Designing a minibinder for an acorn worm fatty acid-binding protein

A phenylalanine sits in a loop of our target, a liver-like fatty acid-binding protein from Enteropneusta, offering its aromatic ring to a site built from helices, loops and strands. Facing it is a 65-residue minibinder with three helices. All structures and outcomes here are model predictions, and none comes from an experiment.

Target sequence: MAGCDTADLVGKWELVRHENSEALFAAIGVPEELRQKMAAIKNTMDIQEQDGDWVITETTFPGQPDRVQKFRLGQEEELPTLFGKRKCIVTLEGGKLMNRSANPEEPIEFVGCREVINGELVVKAILPKKDVVGTAYYAKIG

Starting binder: MSEEEINFTPEQIEEAERILRQLIDENSSPYAALAYFFAALKKRFKRSKISEKQIIRLVLFVIEQ

Backbone model:
């Protein structure tokens, strides 16, 4: 079902809110004044696809270059995760862009997913035991 | 030494920026990398006489530049 599912994800997106990341920040010892500041930080995510080649470009912070991830569906790629770079396989499943570890010694669903729900891009970081660690919500800006 | 006036050497700032870049490269999003940045700076400057408040200010300085 090419075109329809990718058209929903493709575009420029701006972070507008997140969930559960406050609990993670507190658990690893991030002080409250930093957690408040972190809750106000925004970035953008540009998702593009052409002929099976996906490119995700994220703004980061002042003085830091944009982060670029490139992959093809179903192919092993070395991609960044919460636990460092891992061999991952990205698939498109029911409109969701699913990122899973390709390492046979790790749970298959540990990395995360991207999907559009009610016009928002929802990005979830998923722990190896299928616990949702955090969810970020993006509004379309182009 | 005032809590509001913290000076860092260019070398300290460059090291903090390097650490942040590494965390961005290693994590699924820039936002997740920031969650670990504070802890990484505490570890890196553990033997320096740099307080937790100074580490907080360094984080803020780097991410707001």
């Amino acid at each position: 079902m090419a075109g329809c599912d990718t058209a929903d994800l493709v575009g420029k997106w701006e972070l507008v809110r997140h969930e559960n990341s406050e609990a993670l920040f507190a658990a690893i010892g991030v002080p409250e004044e930093l957690r408040q500041k972190m809750a106000a930080i925004k970035n953008t995510m540009d998702i593009q696809e052409q002929d099976g080649d996906w490119v995700i470009t994220e703004t980061t912070f002042p003085g830091q270059p944009d982060r670029v991830q490139k992959f093809r569906l179903g192919q092993e790629e070395e991609l960044p995760t919460l636990f460092g770079k891992r061999k991952c396989i990205v698939t498109l499943e029911g409109g969701k862009l699913m990122n899973r570890s390709a390492n046979p010694e790790e749970p298959i669903e540990f990395v995360g997913c991207r999907e559009v729900i009610n016009g928002e891009l929802v990005v979830k970081a998923i722990l190896p035991k299928k616990d949702v660690v955090g969810t970020a919500y993006y509004a379309k800006i182009g | 030494m005032s809590e509001e006036e913290i000076n860092f050497t260019p070398e300290q700032i460059e090291e903090a920026e390097r650490i942040l870049r590494q965390l961005i490269d290693e994590n699924s999003s820039p936002y997740a990398a920031l969650a670990y940045f504070f802890a990484a700076l505490k570890k890196r400057f553990k033997r320096s006489k740099i307080s937790e408040k100074q580490i907080i200010r360094l984080v803020l300085f780097v991410i707001e530049q």

Each variant mutates the reference, meaning the best binder so far, and is compared with it.

1. With S28L/F38N, predicted binding is essentially unchanged. In the binder's loop, Ser28 makes a backbone hydrogen bond to the target's Arg67 and rests on Thr81, while Leu28 trades these for Gly84. On helix 2, Asn38 keeps the old ring's contacts with target Pro31 and Leu34. Binder Tyr36 gains a hold on target Phe83, perhaps offsetting the losses.

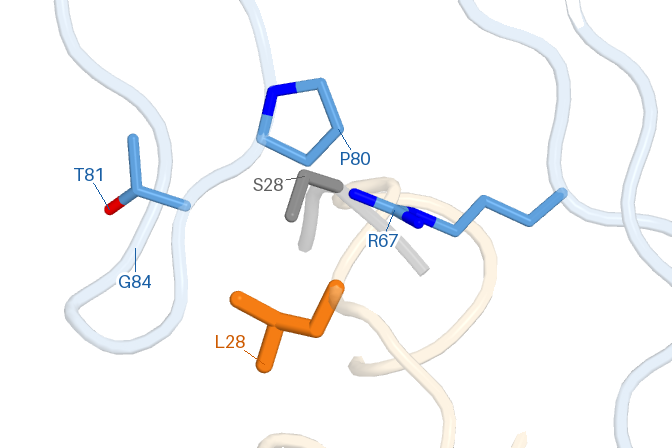
S28L near target Arg67, Thr81 and Gly84, with the old binder laid onto the new pose; old side chains are gray, new ones orange and target residues blue. Dashes in these pictures mark polar contacts in a single prediction; a bond that most other predictions lack is treated as absent in the text.

2. Next comes I24T/Y31W, and the predicted verdict is neutral. On helix 1, Thr24 holds the target's Thr60 and Phe61 but lets go of Gln64 and Arg67. On helix 2, Trp31 gives up tyrosine's hydrogen bond to target His18 and its contact with Met38, while reaching Ser21, Leu24, Ile41 and Ala136. Gains and losses may cancel.

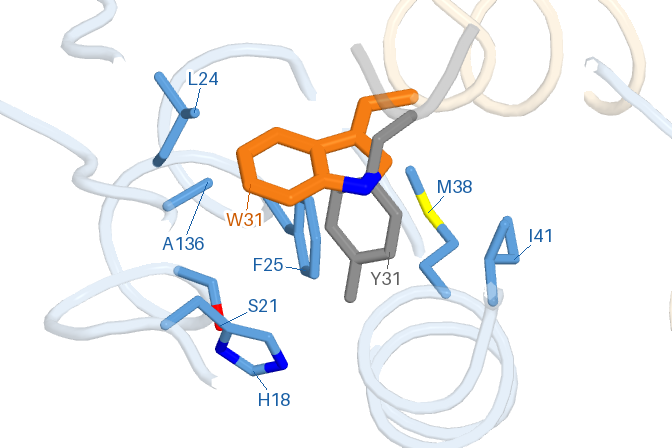
Y31W among target His18, Ser21, Leu24, Phe25, Met38, Ile41 and Ala136.

3. The E26D variant is predicted to engage the target about as strongly as the reference. Glu26, at the end of helix 1, shares a backbone hydrogen bond with target Thr81, whereas Asp26 only grazes Lys85. That bond appears dispensable here.

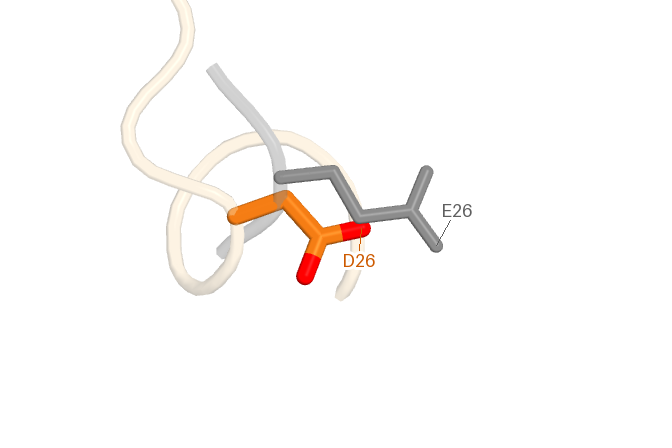
E26D, with the old binder laid onto the new pose and no target residue close enough to draw.

4. The Q65A change seems to do nothing for predicted binding. The binder's last residue only brushes target Pro62 in either form, so trimming it has little to disturb.

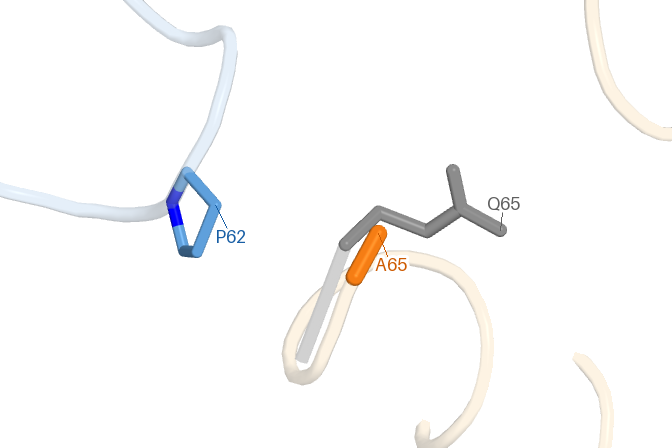
Q65A beside target Pro62.

5. Under I56V, modelled binding is preserved. Ile56 on helix 3 lies against the target's Pro31, Glu33 and Leu34, and the shorter valine keeps only Glu33. The lost packing apparently matters little, and the starting binder remains the reference.

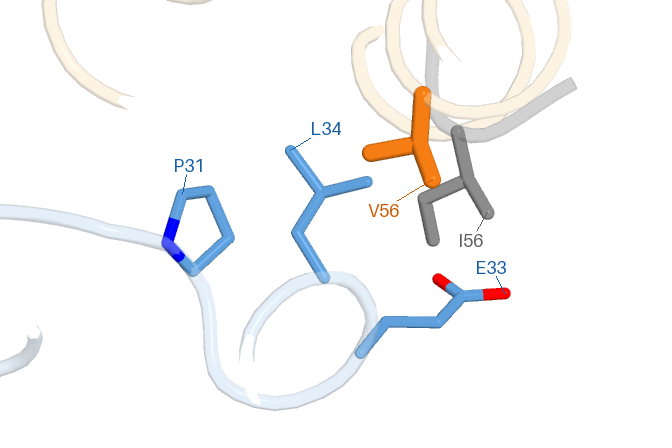
I56V with target Pro31, Glu33 and Leu34.

6. In this binder, S28A/Y31Q/L60I boosts predicted binding. Ala28 keeps serine's contacts, adds a backbone hydrogen bond to target Thr81 and packs against Leu82. Gln31 leaves target His18, Phe25 and Met38 for Ile41, and Ile60 on helix 3 adds Glu33 to its contacts with Leu34 and Lys37. Binder Asp25 also forms a salt bridge with target Lys85. No single mutation can take the credit, and all three pass into the new reference.

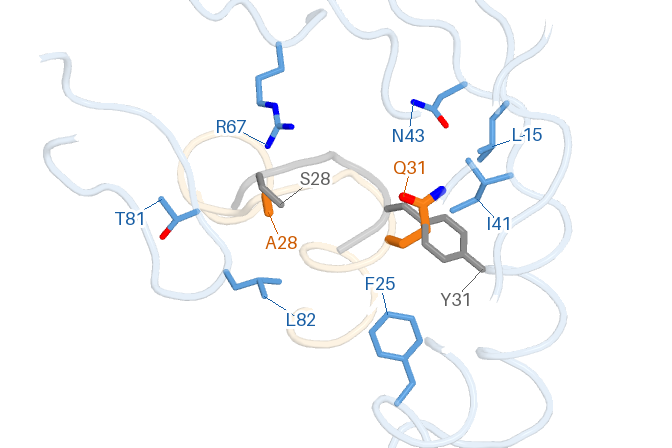
S28A and Y31Q with target Phe25, Ile41, Arg67, Thr81 and Leu82.

7. With D25E/A28G/I60L, predicted binding deteriorates. Glu25 on helix 1 keeps the charge but loses the bridge to target Lys85. Gly28 retains only the backbone bond to target Thr81, and Leu60 drops Glu33. A mismatched acid length or a looser loop could each contribute.

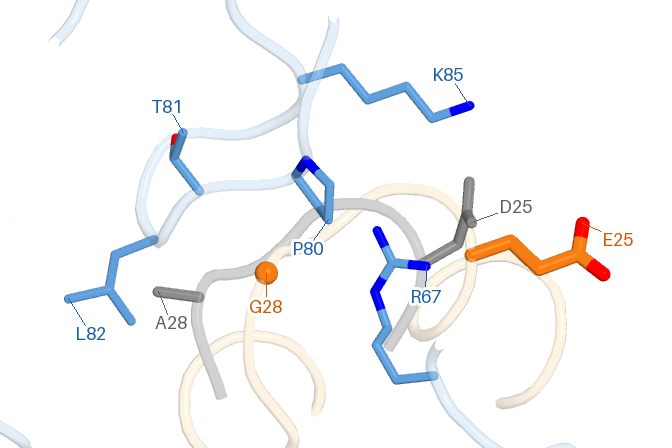
A28G and D25E with target Arg67, Thr81, Leu82 and Lys85.

8. The mutation is D25R, and the computed verdict is weaker binding. Arginine replaces the salt bridge to target Lys85 with a glancing contact, and nearby packing shifts. Setting one positive charge beside another is a plausible cause.

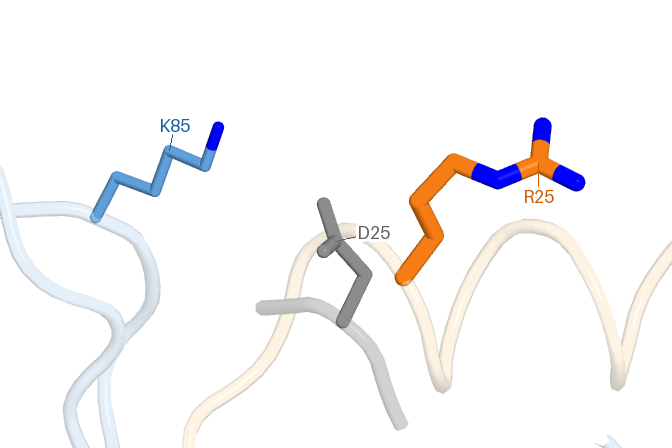
D25R beside target Lys85.

9. The I63K variant is predicted to engage the target far less strongly than the reference. Ile63, near the end of helix 3, packs against target Phe61. With lysine there, no reliable pose emerges, so the new contacts are unknown. A charged group is probably a poor substitute for hydrocarbon beside that ring.

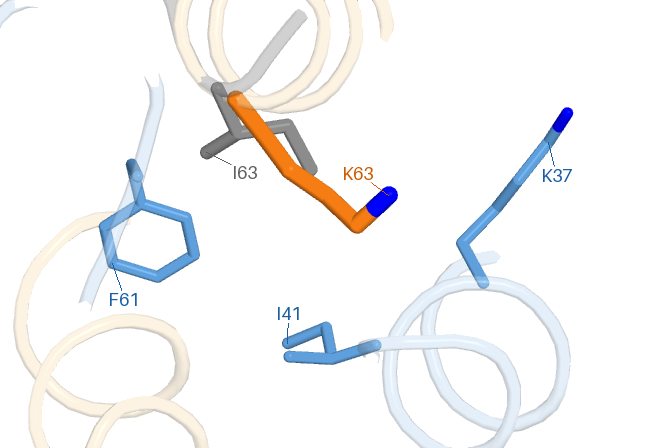
I63K with target Lys37, Ile41 and Phe61.

10. The A28V change seems to hurt predicted binding. Val28 keeps the bond to target Arg67 and the packing on Leu82, but loses both its backbone bond and its packing with Thr81. Branching so close to the backbone may keep the loop from settling as it does with alanine.

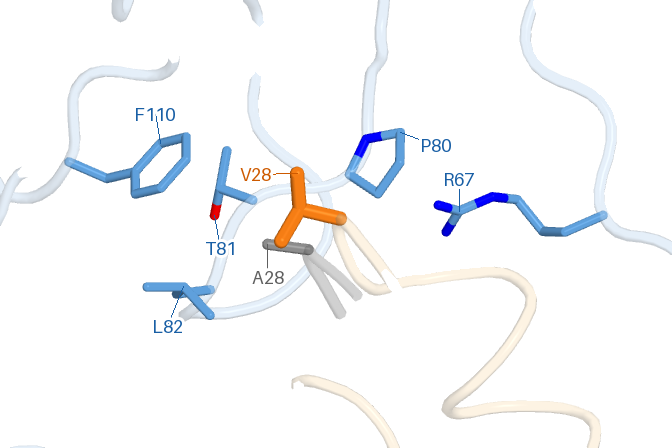
A28V with target Arg67, Thr81 and Leu82.

11. Under S29E, modelled binding is impaired. Ser29 in the loop hardly reaches target Arg67, while Glu29 rests on Thr81. Meanwhile binder Asp25 loses its bridge to target Lys85, and binder Ala28 slips off target Leu82. The larger side chain may be unsettling its neighbours.

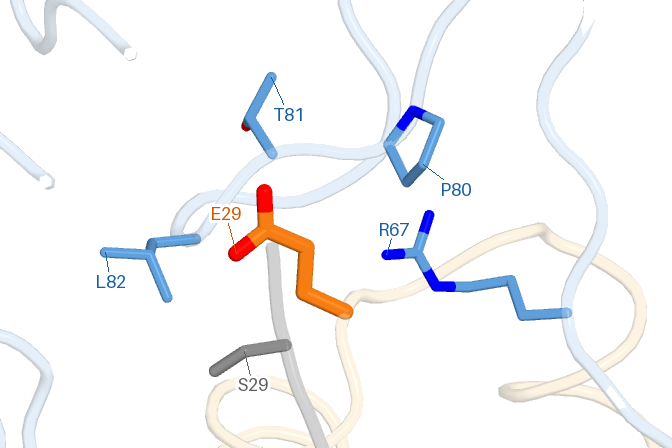
S29E with target Arg67, Thr81 and Leu82.

12. In this binder, R21K/D25K reduces predicted binding. Lys21 on helix 1 packs against target Pro65 just as arginine does, while Lys25 merely skims Pro80 and Lys85, with no salt bridge. Position 25 is the likelier cause, since a positive charge there also fares poorly alone.

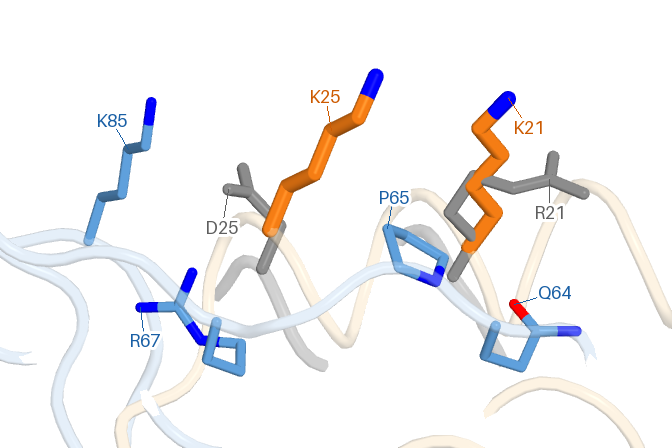
R21K and D25K with target Gln64, Pro65, Arg67 and Lys85.

13. With I24E, predicted binding deteriorates sharply. Ile24 packs against target Thr60, Phe61, Gln64 and Arg67, with a backbone bond to the last. Glu24 keeps only Gln64, and other helix 1 contacts fall away too. Since uncharged threonine is tolerated in variant 2, the likely problem is pushing a charge against the Phe61 patch.

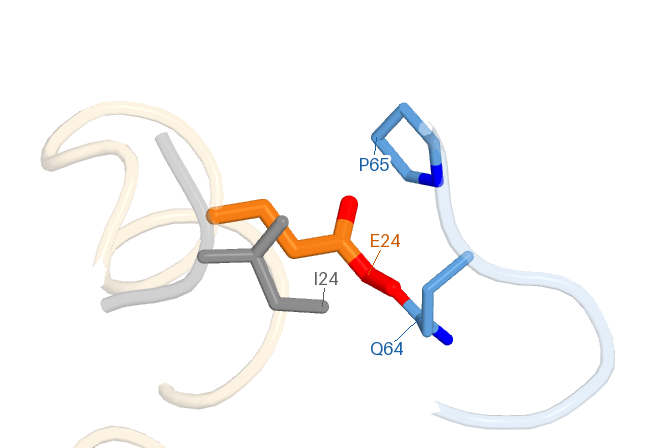
I24E with target Gln64 and Pro65, the old binder laid onto the new pose.

14. The next pair is A28E/A35G, and the predicted verdict is weaker binding. Glu28 gains a salt bridge to target Arg114 but loses the Thr81 backbone bond and the Leu82 packing. Gly35 gives up alanine's contact with target Phe25 and may loosen helix 2. The new bridge evidently does not cover the combined cost.

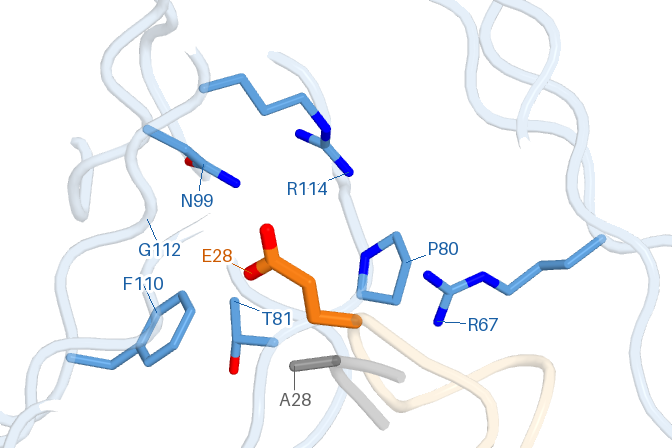
A28E with target Arg67, Thr81, Phe110 and Arg114.

15. The I56V variant, now on the updated reference, is again predicted to bind about as strongly. This time valine keeps target Pro31 and Leu34 and adds Glu33. Either branched hydrophobic residue seems to serve, and isoleucine stays.

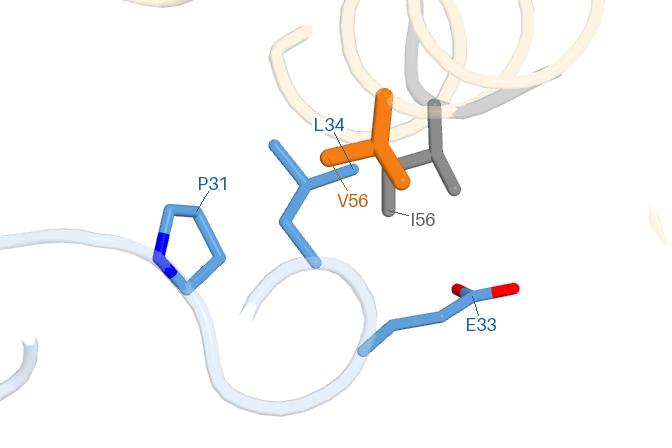
I56V with target Pro31, Glu33 and Leu34.

16. The N27F change seems to help predicted binding. In the binder's loop, Asn27 offers only a backbone bond to target Arg67. Phe27 keeps it and lays its ring against Leu82, Phe83 and Gly84, while binder Glu26 also reaches Gly84. Covering this greasy target loop probably explains the gain, even though binder Ala28 leaves Leu82. This variant becomes the reference.

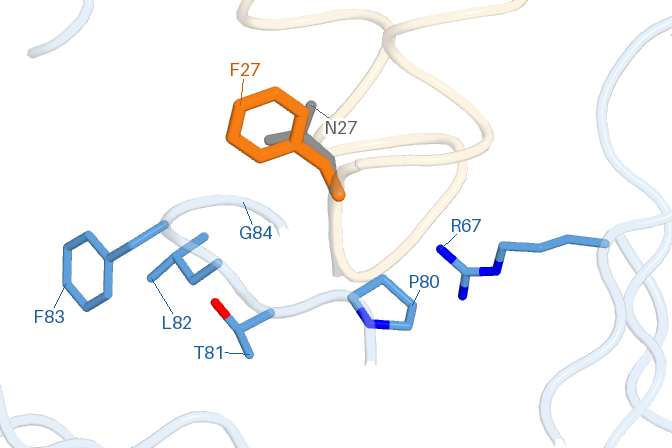
N27F with target Arg67, Leu82, Phe83 and Gly84.

17. Under I24V, modelled binding is preserved. Valine stops packing against target Gln64 and Arg67, but keeps Thr60, Phe61 and the backbone bond to Arg67. As with threonine, holding Thr60 and Phe61 appears to be enough. The reference keeps Ile24.

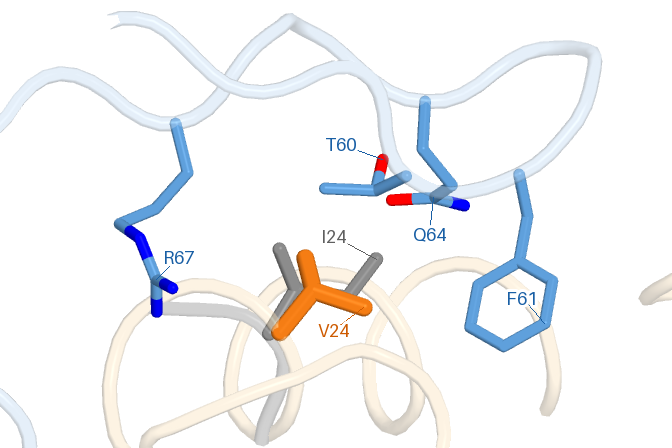
I24V with target Thr60, Phe61, Gln64 and Arg67.

18. In this binder, D25Q/F27L/I60W reduces predicted binding. Neutral Gln25 cannot form the salt bridge to target Lys85. Leu27 still holds target Arg67 and Phe83 but leaves Leu82 and Gly84, and bulky Trp60 keeps Lys37 while losing Leu34. Each mutation gives something up, so the blame cannot be assigned.

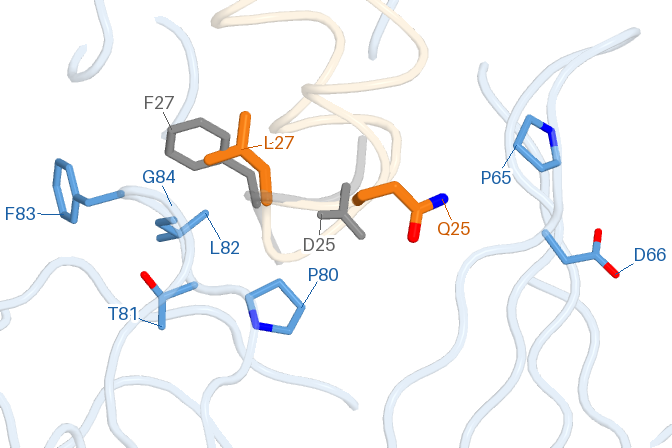
F27L and D25Q with target Pro65, Asp66, Leu82, Phe83 and Gly84.

19. With E26D/A39F, predicted binding improves. Asp26 keeps the backbone bond that Glu26 now makes to target Lys85, but leaves Gly84. On helix 2, Ala39 has no steady partner, whereas Phe39 packs against the target's Ile28, Gly29 and Val30. E26D alone is neutral in the starting binder, which suggests that the new ring drives the gain, though A39F is never tried alone. The improvement comes despite binder Asp25 losing its salt bridge. Both mutations are kept.

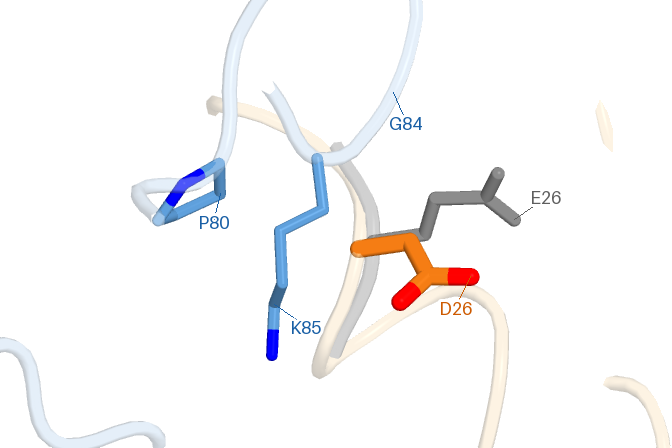
E26D with target Pro80, Gly84 and Lys85.

The best design overall is variant 19, which carries E26D/N27F/S28A/Y31Q/A39F/L60I. It is predicted to bind far better than the starting binder, with a confidently modelled interface.

Final binder: MSEEEINFTPEQIEEAERILRQLIDDFASPQAALAYFFFALKKRFKRSKISEKQIIRLVIFVIEQ

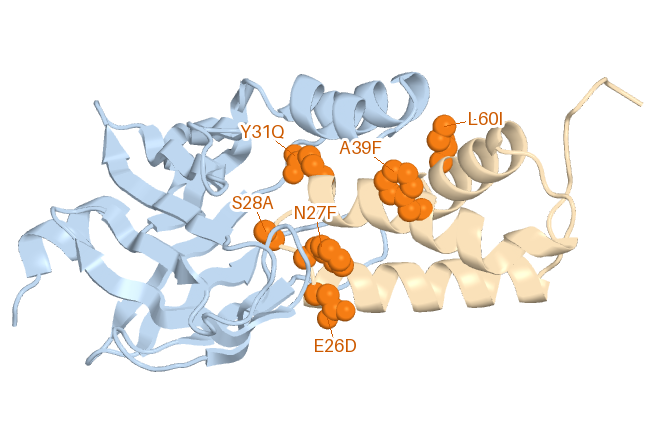
The final complex, with the target pale blue, the binder pale orange and side chains that differ from the start as orange spheres.

So what does this target want? The predictions favor uncharged, preferably hydrophobic side chains around its Phe61, supplied by binder Leu20, Ile24, Pro30 and Ile63. Valine also serves at position 24, but the charges tried at 24 and 63 bring the largest predicted losses.

In the binder's loop, the predictions favor phenylalanine at 27 to cover target Leu82, Phe83 and Gly84, and alanine at 28, where the backbone bonds to target Arg67 and Thr81. Variants with glycine, valine or glutamate at 28 fall short of alanine, although leucine roughly matches the original serine in a paired change. Position 29 is better left as serine than made glutamate. At 25, aspartate is preferred and positive charge is best avoided, even though the bridge to target Lys85 is not essential.

Elsewhere, the favored design sets a ring at binder position 39 against target Ile28, Gly29 and Val30, with binder Gln31 and Ala35 on target Phe25. Binder Phe38 and medium-sized hydrophobic residues at 56, 59 and 60 cover target Leu34, and binder Glu64 pairs with target Lys37. Overall, the predictions favor covering the target's nonpolar patches while keeping the binder's loop anchored through its backbone.